The site on this rhodanese-like domain-containing protein from Flavobacteriaceae posed a mixed chemical problem. Isoleucine and leucine side chains lay among lysines and glutamates, across helices and adjoining loops, so a binder had to cover nonpolar surface while accommodating charges of both signs. The binder was a 119-residue nanobody, and each variant was ranked against the parent, the best design up to that point. All structures and binding outcomes here were computed, not measured.

Target sequence: MITLEDFKKEVIGKNVQLIDVRTKREYISGHIDNAILIPIANKEYFITEVQKLDKNKPVYIYCHTGVRSKKASSLLEEIGFLKIYNFTDGWKVWSKQQTP

Starting nanobody: EVQLVESGGGVVQPGGSLRLSCAASGFTLSRYFMYWYRQAAGIERELIASIFSSGETLYVDSVKGRFTISRDNSENTMYLQMNSLRAEDTGLYYCATTLKLRDEYTDVWGQGTLVTVSS

Modelled complex:
């Protein structure tokens, strides 16, 4: 679990492994800049796509409110990711920061 | 020493069956998420089946209903039962996992076993 303030410091303007685990429709409607879409709803697809990531570098994951990203965190842990940062505030909180 | 060794590949006619084995040494296979990959000539390896530490299994659509992954924990061995084989199943078959070695996660692969489906 990572706070909004720490998440901003780690992610904004940096080349990090940032994963949006929501649906494609949600992603197209708005997402955190530079996030890669890997939907958790299809476990086979999720497992296949995360193999392309560096398991020894931090991975930051989010969904809308933290529920789906908690499930994704458990899968990443079982697959063998060393550092998993779940941004549980998610798109719901992040999008309010970006509203004019 | 951590090692995975595949065996059981061979030449088979379309519609035939083969059982591949993946023997693990240096770690307990059932504690880790295990994978089967295959590689056709000139193509990147593709994930085809996996088994969770819990025993839950996942398959890609192209092998669902034809291939079955299993394991025998007393032999520290994972299997891939391949039925109704087709020409497009021809390729090198690898087992793989990710282990934590010296505080880093490392991918471990076998050397592969060749499956040839020919008429």
């Amino acid at each position: 679990m990572i706070t909004l303030e720490d998440f901003k410091k780690e992610v904004i303007g940096k080349n990090v492994q940032l994963i949006d685990v929501r649906t494609k429709r949600e992603y197209i409607s708005g997402h955190i800049d530079n996030a890669i879409l890997i939907p958790i709803a299809n476990k086979e697809y999720f497992i296949t796509e995360v193999q392309k990531l560096d398991k020894n570098k931090p991975v930051y994951i989010y969904c809308h409110t933290g529920v789906r990203s908690k499930k994704a965190s458990s899968l990443l842990e079982e697959i063998g990711f060393l550092k998993i940062y779940n941004f549980t505030d998610g798109w719901k909180v992040w999008s309010k920061q970006q509203t004019p | 020493e951590v090692q995975l060794v595949e065996s059981g590949g061979g030449v088979v006619q379309p519609g035939g069956s083969l059982r591949l084995s993946c023997a693990a040494s240096g770690f307990t296979l059932s504690r880790y998420f295990m994978y089967w990959y295959r590689q056709a000539a000139g193509i990147e390896r593709e994930l085809i089946a996996s088994i969770f530490s819990s025993g839950e299994t996942l398959y890609v659509d192209s092998v669902k209903g034809r291939f079955t992954i299993s394991r025998d924990n007393s032999e520290n061995t994972m299997y891939l039962q391949m039925n109704s084989l087709r020409a497009e199943d021809t390729g090198l078959y690898y087992c793989a996992t990710t282990l934590k070695l010296r505080d880093e996660y490392t991918d471990v692969w076998g050397q592969g076993t060749l499956v040839t489906v020919s008429s």

Numbering was sequential along each chain and followed no antibody scheme.

## Trial 1: position 104

The change was glutamate 104 to arginine, in the binder's CDR3, where the glutamate rested against target Asn56. Compared with the parent, the variant's predicted binding was better, and it was carried forward. Arg104 still touched Asn56, and binder Leu47 gained a contact with target Thr48. Either long side chain could apparently lie along Asn56, but the contacts did not explain the preference for arginine.

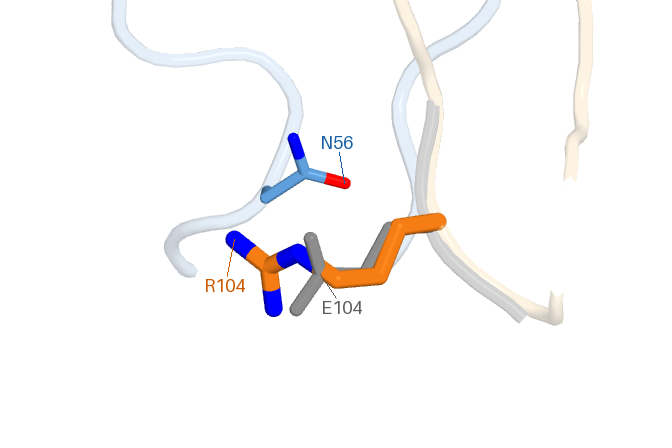
Glutamate 104 to arginine beside target Asn56, with the old side chain in gray, the new one in orange and the target in blue. In every panel, a dashed line is a polar contact in that particular model; the text goes by what most predictions agree on, which may be fewer bonds.

## Trial 2: position 105

Tyrosine 105 to phenylalanine removed a hydroxyl from CDR3. The tyrosine lay against target Gly80, Phe81 and Leu82, and its backbone hydrogen-bonded to target Asn56. This change was predicted to weaken affinity greatly. No reliable bound arrangement emerged, so the cost of so small a change went unexplained.

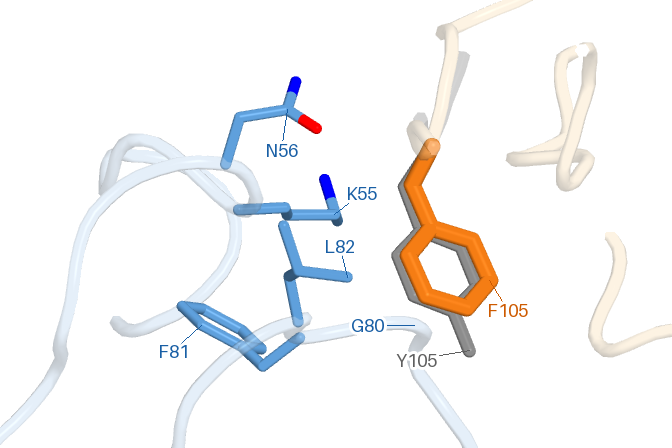
Tyrosine 105 to phenylalanine, with target Lys55, Asn56, Gly80, Phe81 and Leu82.

## Trial 3: positions 58 and 105

Leucine 58 to phenylalanine, in CDR2, was combined with tyrosine 105 to phenylalanine. Leu58 touched target Lys43, while Tyr105 met Asn56 and the target loop from Gly80 to Leu82. The variant was expected to bind far worse, and it could not be placed on the target with confidence. The change at 105 had done as much alone, so the effect of Phe58 remained unknown.

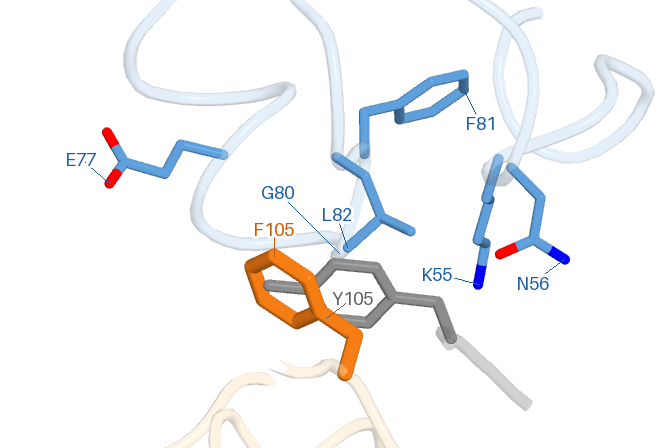
Tyrosine 105 to phenylalanine, with target Lys55, Asn56, Glu77 and Gly80 to Leu82.

## Trial 4: position 104

Arginine 104 to serine shortened the side chain lying against target Asn56. Set against the parent, its computed binding was far worse, with no dependable model of the complex. Since glutamate and arginine both supported a modelled complex, length may have mattered more here than the sign of the charge.

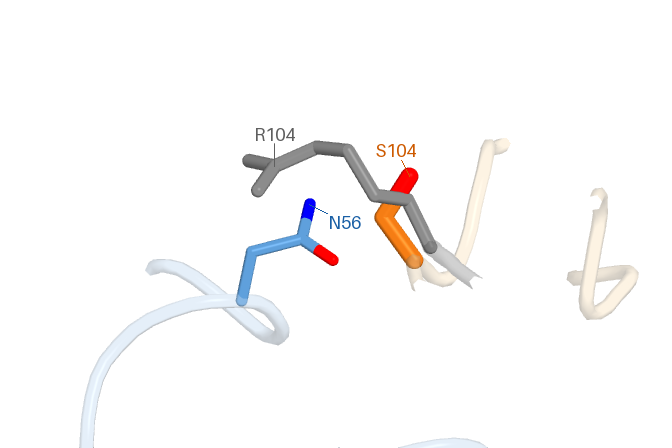
Arginine 104 to serine beside target Asn56.

## Trial 5: position 35

Tyrosine 35 to threonine replaced a CDR1 residue that leaned on target Gln51 and hydrogen-bonded to it. The change improved predicted affinity, and this variant became the parent. Thr35 made no lasting contact with the target. Binder Phe52 now reached target Ile47, while binder Leu47 lost touch with target Ile47 and Thr48. Removing the ring may have let the nanobody settle differently against the helix, a gain that outweighed the lost hydrogen bond.

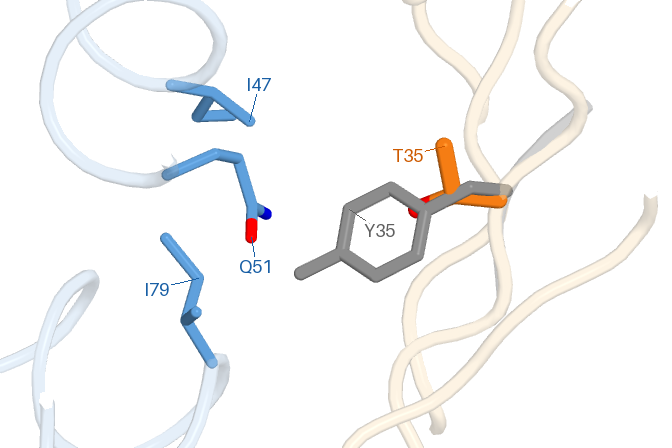
Tyrosine 35 to threonine, with target Ile47, Gln51 and Ile79.

## Trial 6: positions 52 and 98

Phenylalanine 52 to tyrosine came with threonine 98 to tyrosine. Phe52, in CDR2, sat against target Ile47, Leu75 and Glu78, and Thr98, in CDR3, hydrogen-bonded to target Lys55. The variant was predicted to bind far worse and gave no trustworthy complex. A hydroxyl in a largely nonpolar patch or a bulky ring beside Lys55 could have been responsible, but the two were not separated.

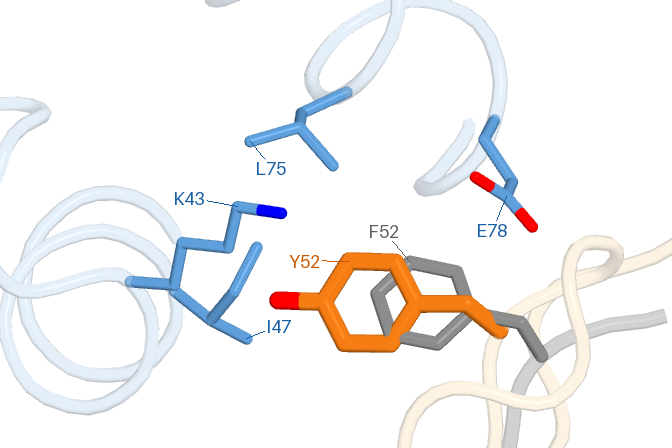
Phenylalanine 52 to tyrosine, with target Lys43, Ile47, Leu75 and Glu78.

## Trial 7: position 100

Lysine 100 to valine altered a CDR3 residue that only grazed target Leu82. Weighed against the parent, its modelled binding was worse. Val100 held no consistent contact with the target. A short, branched side chain may have lacked the reach of lysine or suited the loop less well.

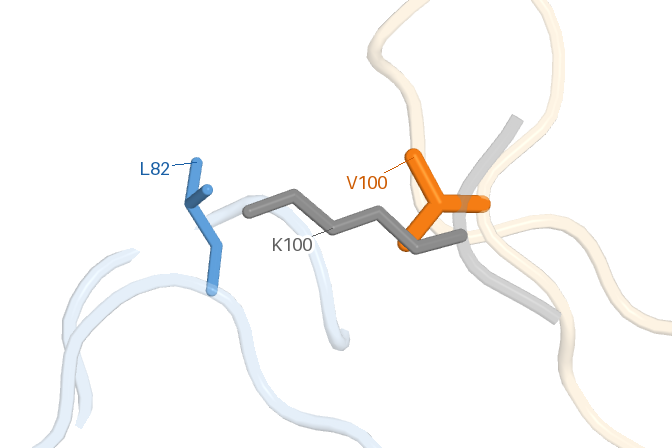
Lysine 100 to valine near target Leu82.

## Trial 8: positions 98 and 105

Threonine 98 to tyrosine was paired with tyrosine 105 to aspartate. Thr98 hydrogen-bonded to target Lys55, and Tyr105 bridged Asn56 and the target's Gly80 loop. Together the changes sharply weakened predicted affinity, leaving the binding position uncertain. Tyr98 was shared with trial 6, which cast suspicion on bulk there, although placing a carboxylate near target Leu82 could also have been costly.

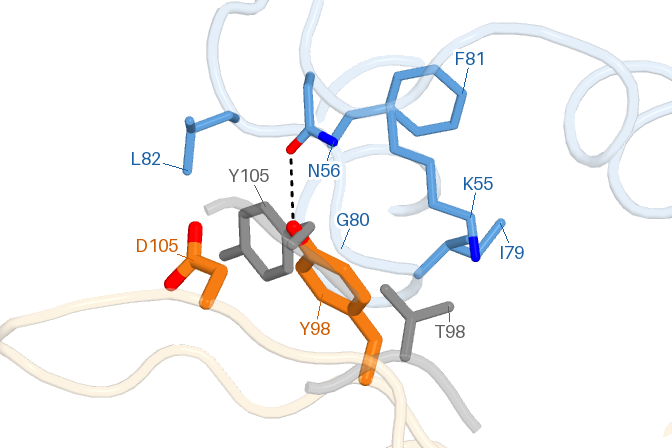
Threonine 98 to tyrosine and tyrosine 105 to aspartate, with target Lys55, Asn56 and Ile79 to Leu82.

## Trial 9: position 105

Tyrosine 105 to tryptophan enlarged the ring that covered target Gly80, Phe81 and Leu82. The variant was computed to bind far worse. Yet Trp105 touched the same residues and kept the backbone hydrogen bond to target Asn56, so the contacts did not account for the loss. An aromatic ring was evidently not sufficient at this position.

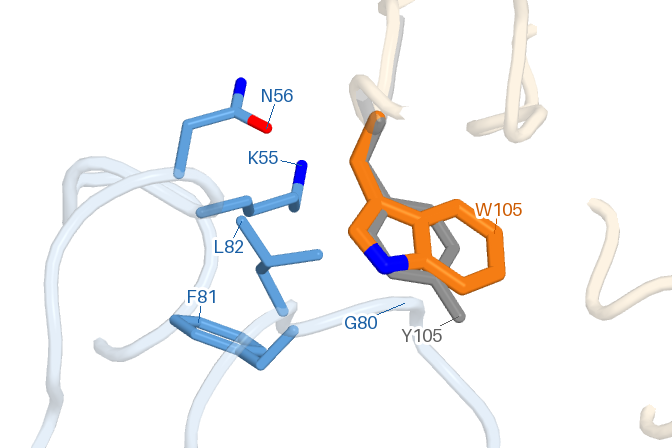
Tyrosine 105 to tryptophan, with target Lys55, Asn56, Gly80, Phe81 and Leu82.

## Trial 10: position 101

Leucine 101 to arginine put a charge on a CDR3 residue that had no sustained contact with the target. Relative to the parent, predicted binding was worse. Arg101 did not engage the target either, so any effect was presumably indirect, perhaps through the shape or overall charge of the loop.

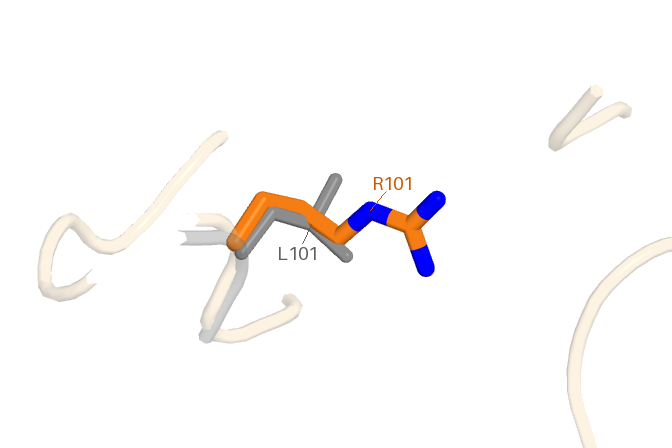
Leucine 101 to arginine, with no target residue near enough to be drawn.

## Trial 11: position 98

Threonine 98 to tryptophan replaced the small hydrogen-bonding partner of target Lys55. The change was expected to weaken affinity severely. Trp98 pressed against Lys55 without the hydrogen bond, and binder Asp107 lost its salt bridge to that lysine. The large ring probably disrupted the polar arrangement around Lys55, a reading consistent with both variants that carried Tyr98.

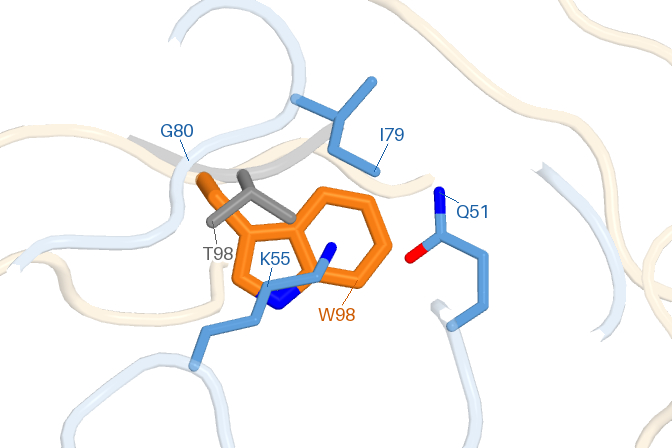
Threonine 98 to tryptophan, with target Gln51, Lys55, Ile79 and Gly80.

## Trial 12: position 100

Lysine 100 to tryptophan put a large ring where the lysine had brushed target Leu82. Against the parent, its computed binding was worse, even though Trp100 made fuller contact with Leu82. Valine had also fared worse, which suggested that the charge or flexibility of lysine was worth more than added nonpolar character.

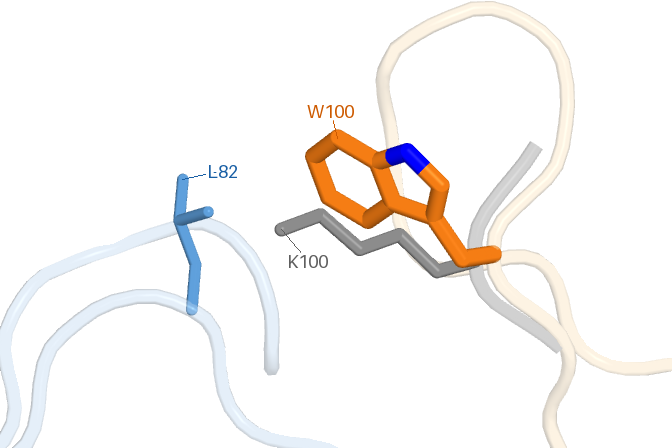
Lysine 100 to tryptophan near target Leu82.

## Trial 13: positions 56 and 105

Glutamate 56 to tyrosine, in CDR2, accompanied tyrosine 105 to methionine. Glu56 formed a salt bridge with target Lys43, and Tyr105 lay on target Gly80, Phe81 and Leu82. The variant was predicted to bind about as well as the parent, which was retained. Tyr56 made no persistent target contact. Met105 kept Gly80, Leu82 and the backbone hydrogen bond to target Asn56, and binder Leu47 picked up target Gln51. Neither the salt bridge nor a ring at 105 appeared essential, though opposing effects could have cancelled.

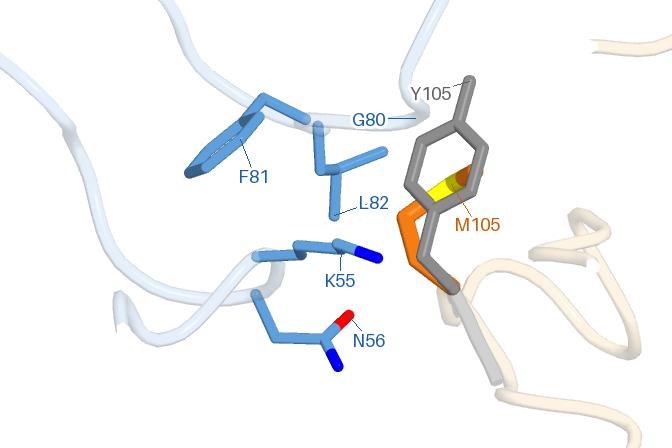
Tyrosine 105 to methionine, with target Lys55, Asn56, Gly80, Phe81 and Leu82.

## Trial 14: positions 53 and 105

Serine 53 to arginine, in CDR2, accompanied tyrosine 105 to alanine. Ser53 made side-chain and backbone hydrogen bonds to target Glu78, and Tyr105 met Asn56 and the target's Gly80 loop. The pair improved predicted affinity, and both changes were carried forward.

Arg53 kept the backbone bond, lay along Glu78 and formed a salt bridge with target Glu77. Ala105 kept its backbone bond to Asn56 and touched target Lys55 and Leu82. Binder Phe52, Val60 and Thr98 gained contacts with target Lys43, Glu44 and Gly80, respectively. Arginine plausibly suited the adjacent glutamates, and alanine may have allowed a closer approach, but neither could be credited alone.

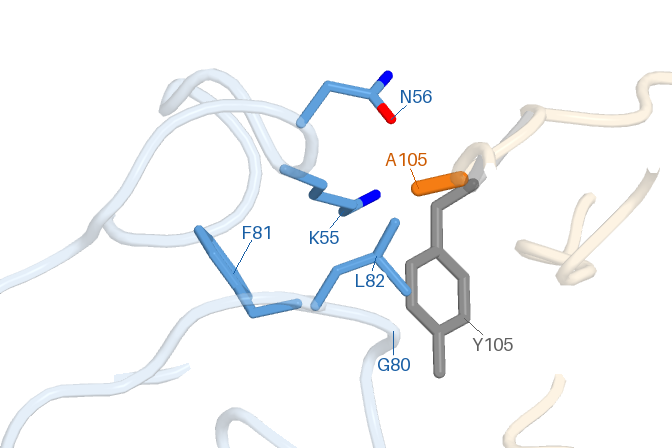
Tyrosine 105 to alanine, with target Lys55, Asn56, Gly80, Phe81 and Leu82.

## Trial 15: position 56

Glutamate 56 to aspartate shortened the acid paired with target Lys43. Compared with the parent, modelled binding was about equivalent, and the change was not kept. Asp56 no longer held a regular target contact. As in trial 13, the salt bridge seemed to contribute little, perhaps because water competed for both charges.

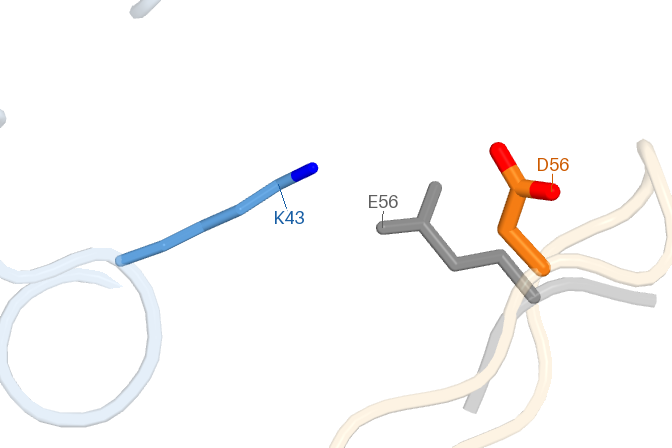
Glutamate 56 to aspartate near target Lys43.

## Trial 16: position 58

Leucine 58 to tryptophan enlarged a residue resting on target Lys43 and Glu44. The variant was expected to bind worse. Trp58 touched target Glu44 and Ile47, having left Lys43, and binder Phe33 lost its own contact with Ile47. The new ring may have displaced useful packing at that isoleucine.

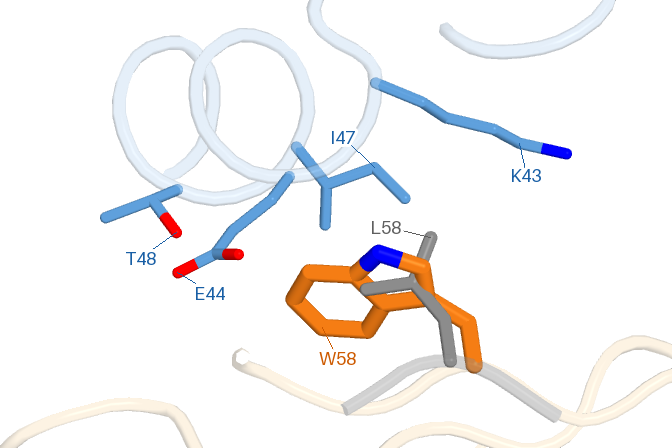
Leucine 58 to tryptophan, with target Lys43, Glu44, Ile47 and Thr48.

## The highest-ranked design

The trial 14 variant ranked best overall, with a confidently modelled interface and far better predicted binding than the start. It carried tyrosine 35 to threonine, serine 53 to arginine, glutamate 104 to arginine and tyrosine 105 to alanine.

Final nanobody: EVQLVESGGGVVQPGGSLRLSCAASGFTLSRYFMTWYRQAAGIERELIASIFRSGETLYVDSVKGRFTISRDNSENTMYLQMNSLRAEDTGLYYCATTLKLRDRATDVWGQGTLVTVSS

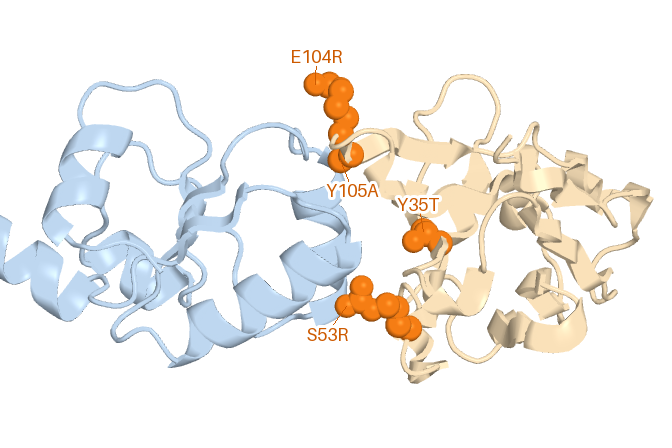
The final complex, with the target in pale blue, the binder in pale orange and side chains that differ from the start as orange spheres.

## What the predictions favored

The favored interface had a nonpolar center with polar partners around it. Binder Phe33 and Phe52 together covered target Ile47, Leu75, Glu78 and Ile79, although neither was changed in isolation, and the medium-sized Leu58 lay on target Lys43 and Glu44. A long, positive side chain at binder position 53 met target Glu77 and Glu78, while the small, polar Thr98 and acidic Asp107 held target Lys55. Binder position 105 supplied a backbone hydrogen bond to target Asn56, and alanine sufficed there in the company of Arg53.

Elsewhere on the binder, the predictions favored threonine over tyrosine at 35, lysine at 100, leucine at 101 and arginine at 104, even though Arg104 was not among the final contacts. Position 56 appeared tolerant. The choices to avoid, by these predictions, were tryptophan at 58, large rings at 98, valine or tryptophan at 100, arginine at 101, serine at 104, and phenylalanine or tryptophan at 105.